Changes to a minibinder against Ferrimicrobium shikimate kinase

The target is shikimate kinase from Ferrimicrobium.

Target sequence: MTTINGTDIDIQGRPHWPQIVLTGFMGAGKSTLGALLARHLGVPFYDSDSLIEAATGRRIADLFAHEGEARFRDLEHQAIASVASQPCTVLALGGGSLMHPGTRLLLCSTYMIYLEITAETARARIANPSDRPLARSAQLDELLALREPIYRSTASLILEAHDELPTVTLARVLAELPASFDQS

Starting binder: SLREFLKALSKKQRERFEEALEELYEEKGEDAVLEVLQKIGARFAAKILEENPDKLSDEQKDEILEIFKDF

Backbone model:
Amino acid sequence: MTTINGTDIDIQGRPHWPQIVLTGFMGAGKSTLGALLARHLGVPFYDSDSLIEAATGRRIADLFAHEGEARFRDLEHQAIASVASQPCTVLALGGGSLMHPGTRLLLCSTYMIYLEITAETARARIANPSDRPLARSAQLDELLALREPIYRSTASLILEAHDELPTVTLARVLAELPASFDQS
Amino acid sequence: SLREFLKALSKKQRERFEEALEELYEEKGEDAVLEVLQKIGARFAAKILEENPDKLSDEQKDEILEIFKDF
Repeated sequence: MTTINGTDIDIQGRPHWPQIVLTGFMGAGKSTLGALLARHLGVPFYDSDSLIEAATGRRIADLFAHEGEARFRDLEHQAIASVASQPCTVLALGGGSLMHPGTRLLLCSTYMIYLEITAETARARIANPSDRPLARSAQLDELLALREPIYRSTASLILEAHDELPTVTLARVLAELPASFDQS
Repeated sequence: SLREFLKALSKKQRERFEEALEELYEEKGEDAVLEVLQKIGARFAAKILEENPDKLSDEQKDEILEIFKDF
């Protein structure tokens, strides 16, 4: 890998930057922003929930209800492993994906963007709680508090998810990304 | 090699690697750690082959993949 003009480039002259991974609590807008970012960068986009459903043929809510959280996290880990750390791609994680230490190990070399929201904002954005098994109830504050240290400790960039259009959030991400992510 | 992978990590990324590895070992044991390290190694080898498809003989490609299988 050779660096030219602050951008890592493979020996065939193509840009080479680490996978961008969007992390954060449910309702943060990871998949929407991830898809926009990947489209802007001209690279593949992966979404962990979509990967799990494709690999198992089952809906997330059904997996969680039937298999329980621990087994779901193992299935989630295996699905993420299929695309983990592929350079020049964007991956949006589920809200609990980083609770699995094997997933954190798989993704240790990626550029992680933590989309930060409050539990109050997450609660307001969850339109269908039955589709997000851990989204129920007054325990959202406690769940966020449990997960937030991991989101922060793994983050390469922390970005507050404002109440704004996704394209405005995209512009803010692009302004914060290191120059090595420029497309030429 | 795993050594080359670790050398490429920033100080922060290496700390994340070590913390995640230790926690995985404590939670799920040695076999779980080896499985993930093998996946990292196989992905690293696949990345090399993808970036340089015509520069390695079939024998060299097999050697790279075999090294990561034995880690």

Every gain, loss or lack of effect described here, like every structure, is computed rather than measured.

1. The first mutant makes F17H and E50H in the starting binder, our initial reference. The modelled interaction gets much weaker. Binder F17 normally rests against target L105 and C108, while E50 has no lasting partner. A more polar histidine may suit that hydrophobic patch poorly, but the mutant cannot be placed reliably, and the two changes cannot be separated.

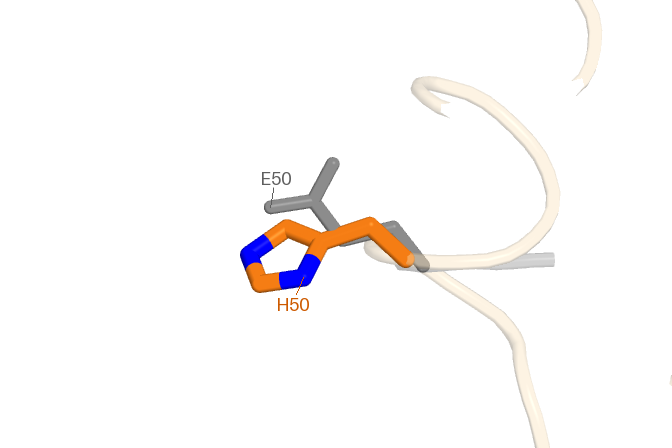
E50H is overlaid on the reference pose, with the old side chain gray and the new one orange; target residues, otherwise blue, are too distant to appear. Throughout, dashed lines are the polar contacts of just the one model drawn; only those that persist from model to model count as bonds in the text.

2. With R16G and K39V, the modelled interaction gets stronger. Glycine gives up the arginine's packing and backbone hydrogen bond with target T154. Binder K39 only grazes target H77, A81 and L106, whereas valine settles against L106, plausibly a better hydrophobic match. Binder K12 also gains target S153, and binder Q13 loses its hold on target S109. Either change could be responsible, and both enter the reference.

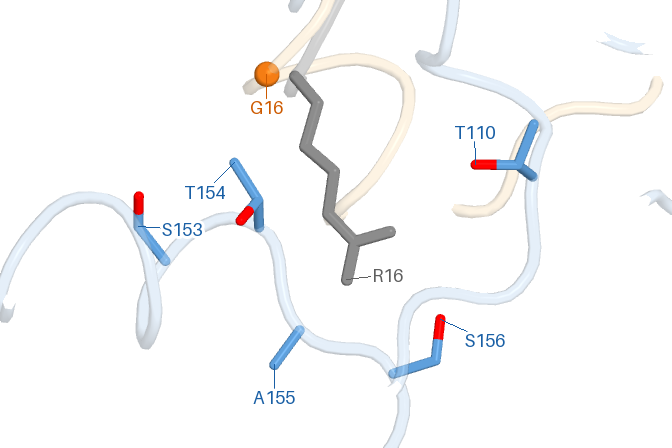
R16G is shown with target T110, S153, T154, A155 and S156.

3. E23L and V36L together leave the modelled interaction much weaker. Binder L23 still touches target P101 but cannot form the glutamate's salt bridge to target R104. Binder L36 keeps target L105 and L106 and reaches H77 and G102 as well. More contact evidently need not help: the lost charge pair, crowding at position 36 or both may outweigh it. Neither change is kept.

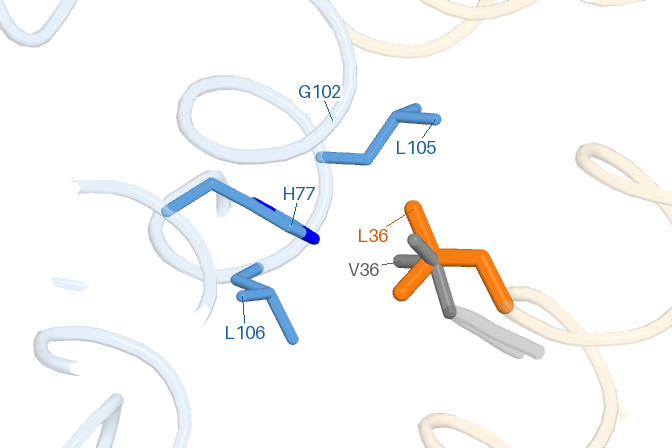
V36L appears beside target H77, G102, L105 and L106.

4. Combining G16R with Q38E weakens the modelled interaction, so the reference stands. The restored arginine lies against target T154 again, without its original hydrogen bond, and binder position 38 has no steady partner in either form. This hints that glycine is preferable at 16, although the added negative charge at 38 could also matter.

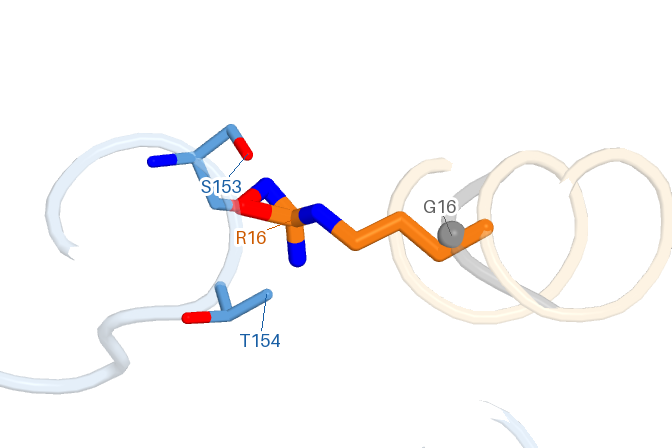
G16R is drawn with target S153 and T154.

5. The next mutant carries V36N and N52I, and its modelled interaction is weaker. Binder N36 gains a hydrogen bond to target H77 and keeps L106, but loses the valine's contact with L105. Binder loop position 52 engages nothing consistently before or after. A polar amide may be a poor trade for valine beside two leucines. The pair is dropped.

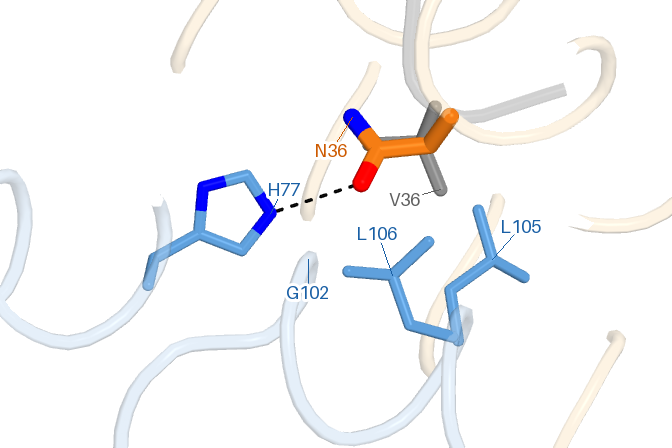
V36N is shown among target H77, G102, L105 and L106.

6. A20L plus E50L makes the modelled interaction far weaker and is discarded. In the reference, the small methyl group of binder A20 sits against target R104 and L105, while binder E50 has no stable contact. Leucine may be too bulky at 20, though without a dependable pose for the mutant this remains an inference.

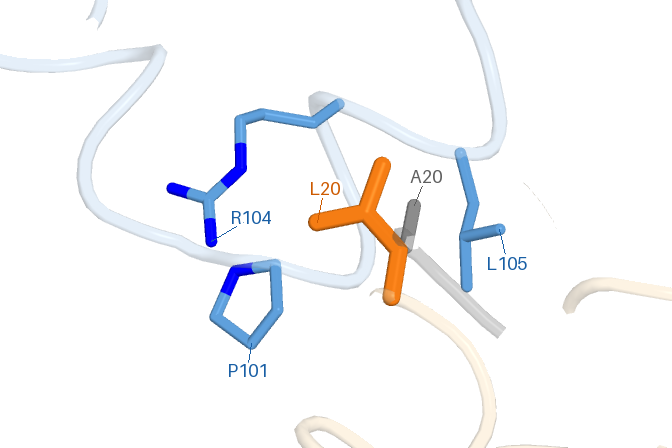
A20L is pictured with target P101, R104 and L105.

7. After L21K and I67K, the modelled interaction is stronger. Binder K21 lies against target L105 as the leucine did, presumably using the hydrocarbon part of its side chain. Position 67 goes from no steady contact to brushing target N5, and binder R43 picks up target S85. These small differences do not clearly explain the gain. Both lysines carry forward.

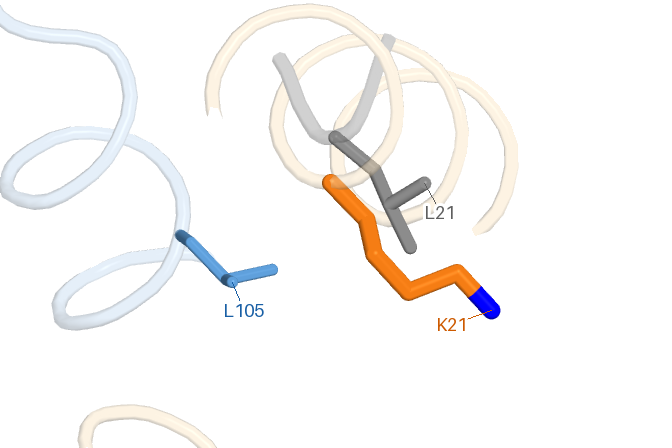
L21K is shown next to target L105.

8. This mutant combines A20W, L24R and I48Y. The modelled interaction becomes much weaker, and the reference is retained. Binder A20 normally meets target R104 and L105, binder L24 covers target P101 and G102, and binder I48 has no regular partner. No trustworthy pose emerges. Tryptophan in an alanine's space is a plausible culprit, but so is the new charge at 24.

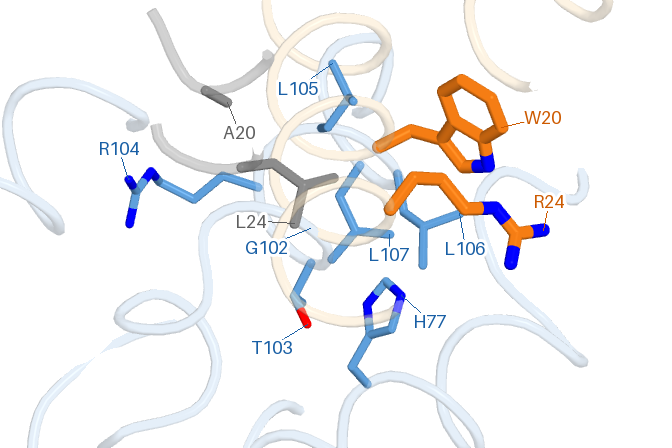
A20W and L24R are overlaid on the reference pose, with target residues including H77, G102, R104 and L105.

9. F5N, A20V and L24W give a far weaker modelled interaction, and none is adopted. All three alter nonpolar contacts: binder F5 with target C108 and S109, binder A20 with target R104 and L105, and binder L24 with target P101 and G102. The mutant's placement is too uncertain to read new contacts. Each enlargement of A20 so far accompanies a large loss, though always alongside other changes.

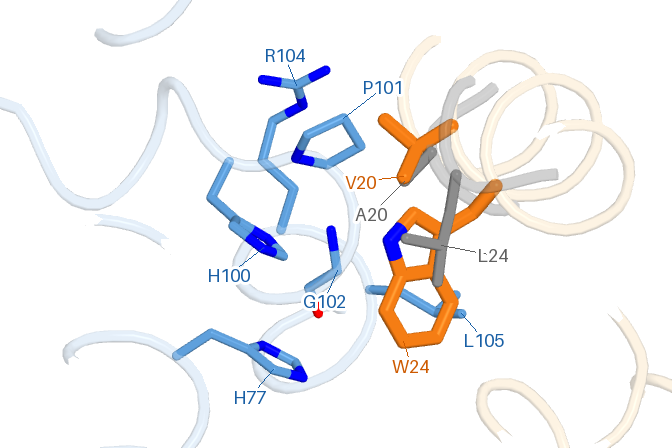
L24W and A20V appear with target H77, H100, P101, G102, R104 and L105.

10. With A20S and K47T, the modelled interaction stays about the same. Binder S20 preserves the alanine's contacts with target R104 and L105, suggesting that smallness matters more here than strict hydrophobicity. Binder K47 only skims target H16 and P87, while threonine rests against P87. With no net gain, the reference is unchanged.

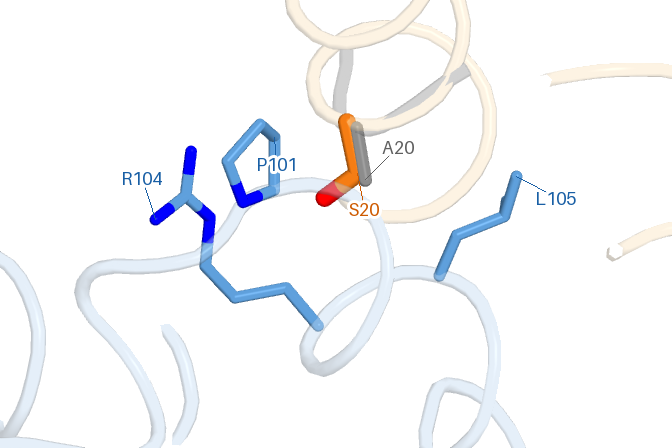
A20S is drawn beside target P101, R104 and L105.

11. Introducing K21M, E23Q and K67W weakens the modelled interaction. Binder M21 keeps target L105, while binder W67 loses the lysine's faint touch on target N5. Binder Q23 stays on target P101 but replaces the salt bridge to R104 with a hydrogen bond, and binder R43 loses its packing against target S85 and Q86. As in mutant 3, removing the charge at 23 may be costly, although it is not tested alone. The reference stays.

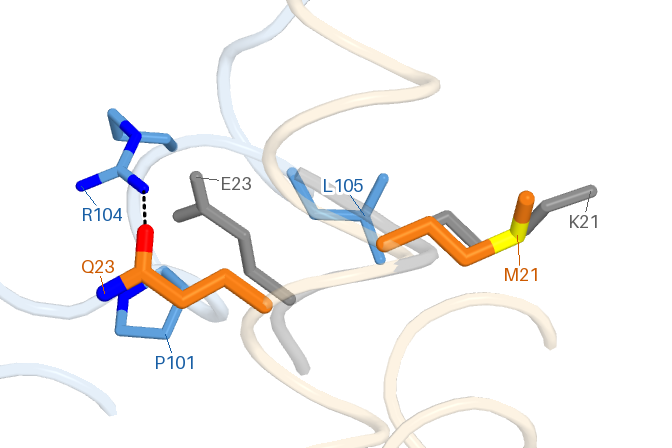
E23Q and K21M are shown with target P101, R104 and L105.

12. E4D comes with Q13W, and the modelled interaction gets much weaker. Binder D4 loses the glutamate's light touch on target T3 and I4. Binder W13 presses against target C108 and S109, which the glutamine only grazes. The pose shifts, binder F5 loses those same two residues, and binder K12 leaves target S153. The tryptophan seems to displace useful contacts in making its own. Both changes are set aside.

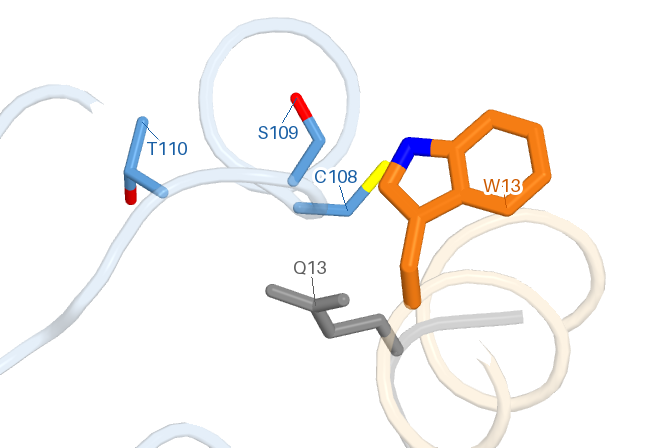
Q13W is pictured beside target C108, S109 and T110.

13. Pairing A20S with L24Y leaves the modelled interaction essentially level, so the reference holds. Serine again keeps target R104 and L105, and tyrosine adds target H100 to the leucine's P101 and G102. Binder K12 gains a hydrogen bond to the backbone of target R152, but binder E27 comes close to the like-charged target D74. These effects may cancel.

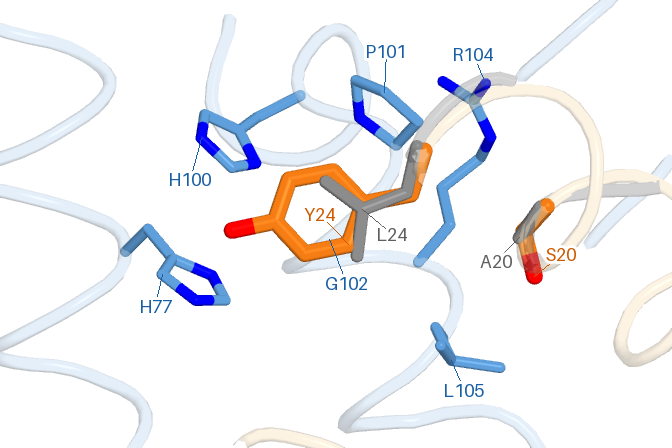
L24Y and A20S are drawn with target H77, H100, P101, G102, R104 and L105.

14. E4V, I40V and K47T together strengthen the modelled interaction. Binder V4 gives up the glutamate's marginal contacts, binder V40 keeps target L106 but releases L105, and binder T47 now rests on target P15. Elsewhere, binder E63 gains packing against target N5, while binder R43 loses its hydrogen bond to the backbone of target A84. K47T also occurs in the neutral mutant 10, where it meets target P87, so any benefit may depend on context. All three join the reference.

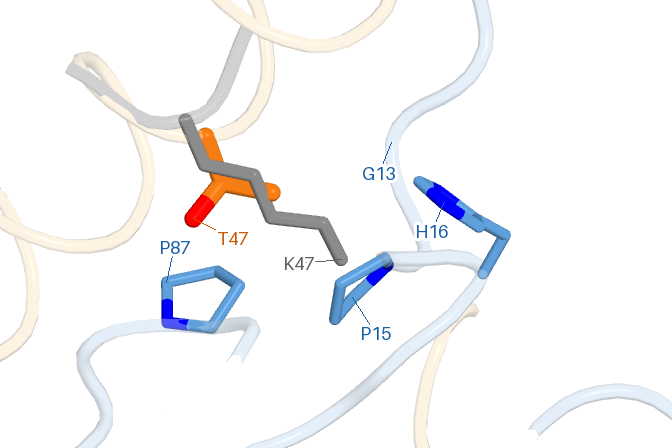
K47T is shown with target G13, P15, H16 and P87.

15. With V4E, A20S and L24Y, the modelled interaction turns weaker. Binder position 4 has no steady partner either way, S20 keeps the alanine's contacts, and Y24 again adds target H100. Binder R43 regains its bond to target A84, but binder T47 loses target P15, and binder E51 trades its hydrogen bond to target H16 for simple packing. Since A20S with L24Y is neutral in mutant 13, V4E is a suspect, though the background differs. None is kept.

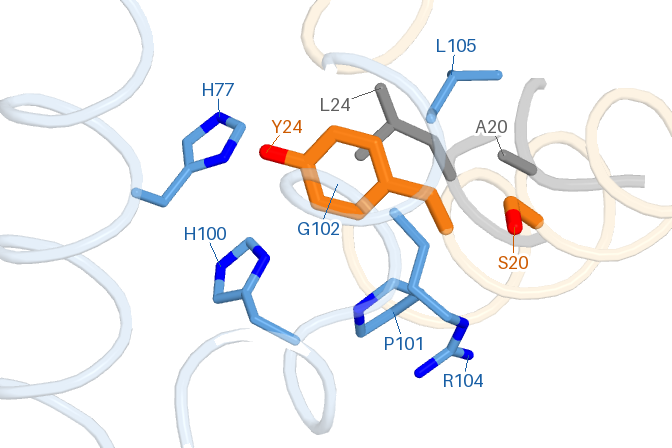
L24Y and A20S appear among target H77, H100, P101, G102, R104 and L105.

The best design overall is mutant 14, which carries E4V, R16G, L21K, K39V, I40V, K47T and I67K. Its modelled interaction is much stronger than the starting binder's, and its interface is confidently predicted.

Final binder: SLRVFLKALSKKQREGFEEAKEELYEEKGEDAVLEVLQVVGARFAATILEENPDKLSDEQKDEILEKFKDF

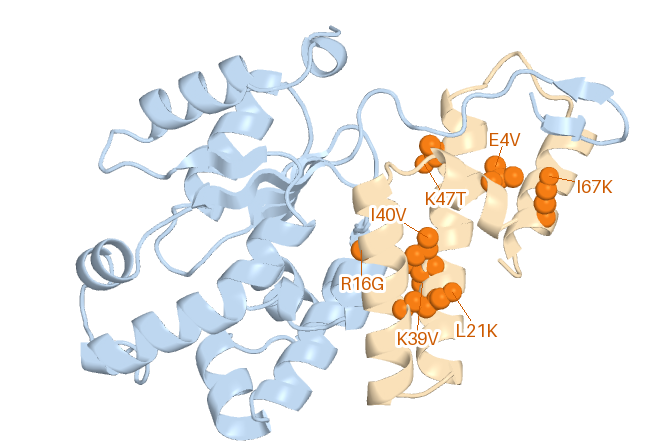
The whole final complex is shown with the target pale blue, the binder pale orange and the side chains that differ from the start as orange spheres.

Against this target, the predictions favor closely fitted nonpolar contacts along its helix bearing P101, G102, L105 and L106, and at nearby C108. On the binder, that means aromatic F5 and F17, a small alanine or serine at 20, leucine at 24, and compact valines at 36, 39 and 40. Lysine is accommodated at 21.

Around that core, they favor keeping binder E23 paired with target R104 and binder K28 with target D74. Binder T47 and E51 extend the interface to target P15 and H16, and binder Q60, E63 and I64 reach target I4. Of these, only positions 23 and 47 are ever varied.

Because every mutant combines changes, the cautions are inferences. The predictions favor avoiding bulk at binder positions 13 and 20, polar replacements at 5, 17 and 36, and loss of the negative charge at 23.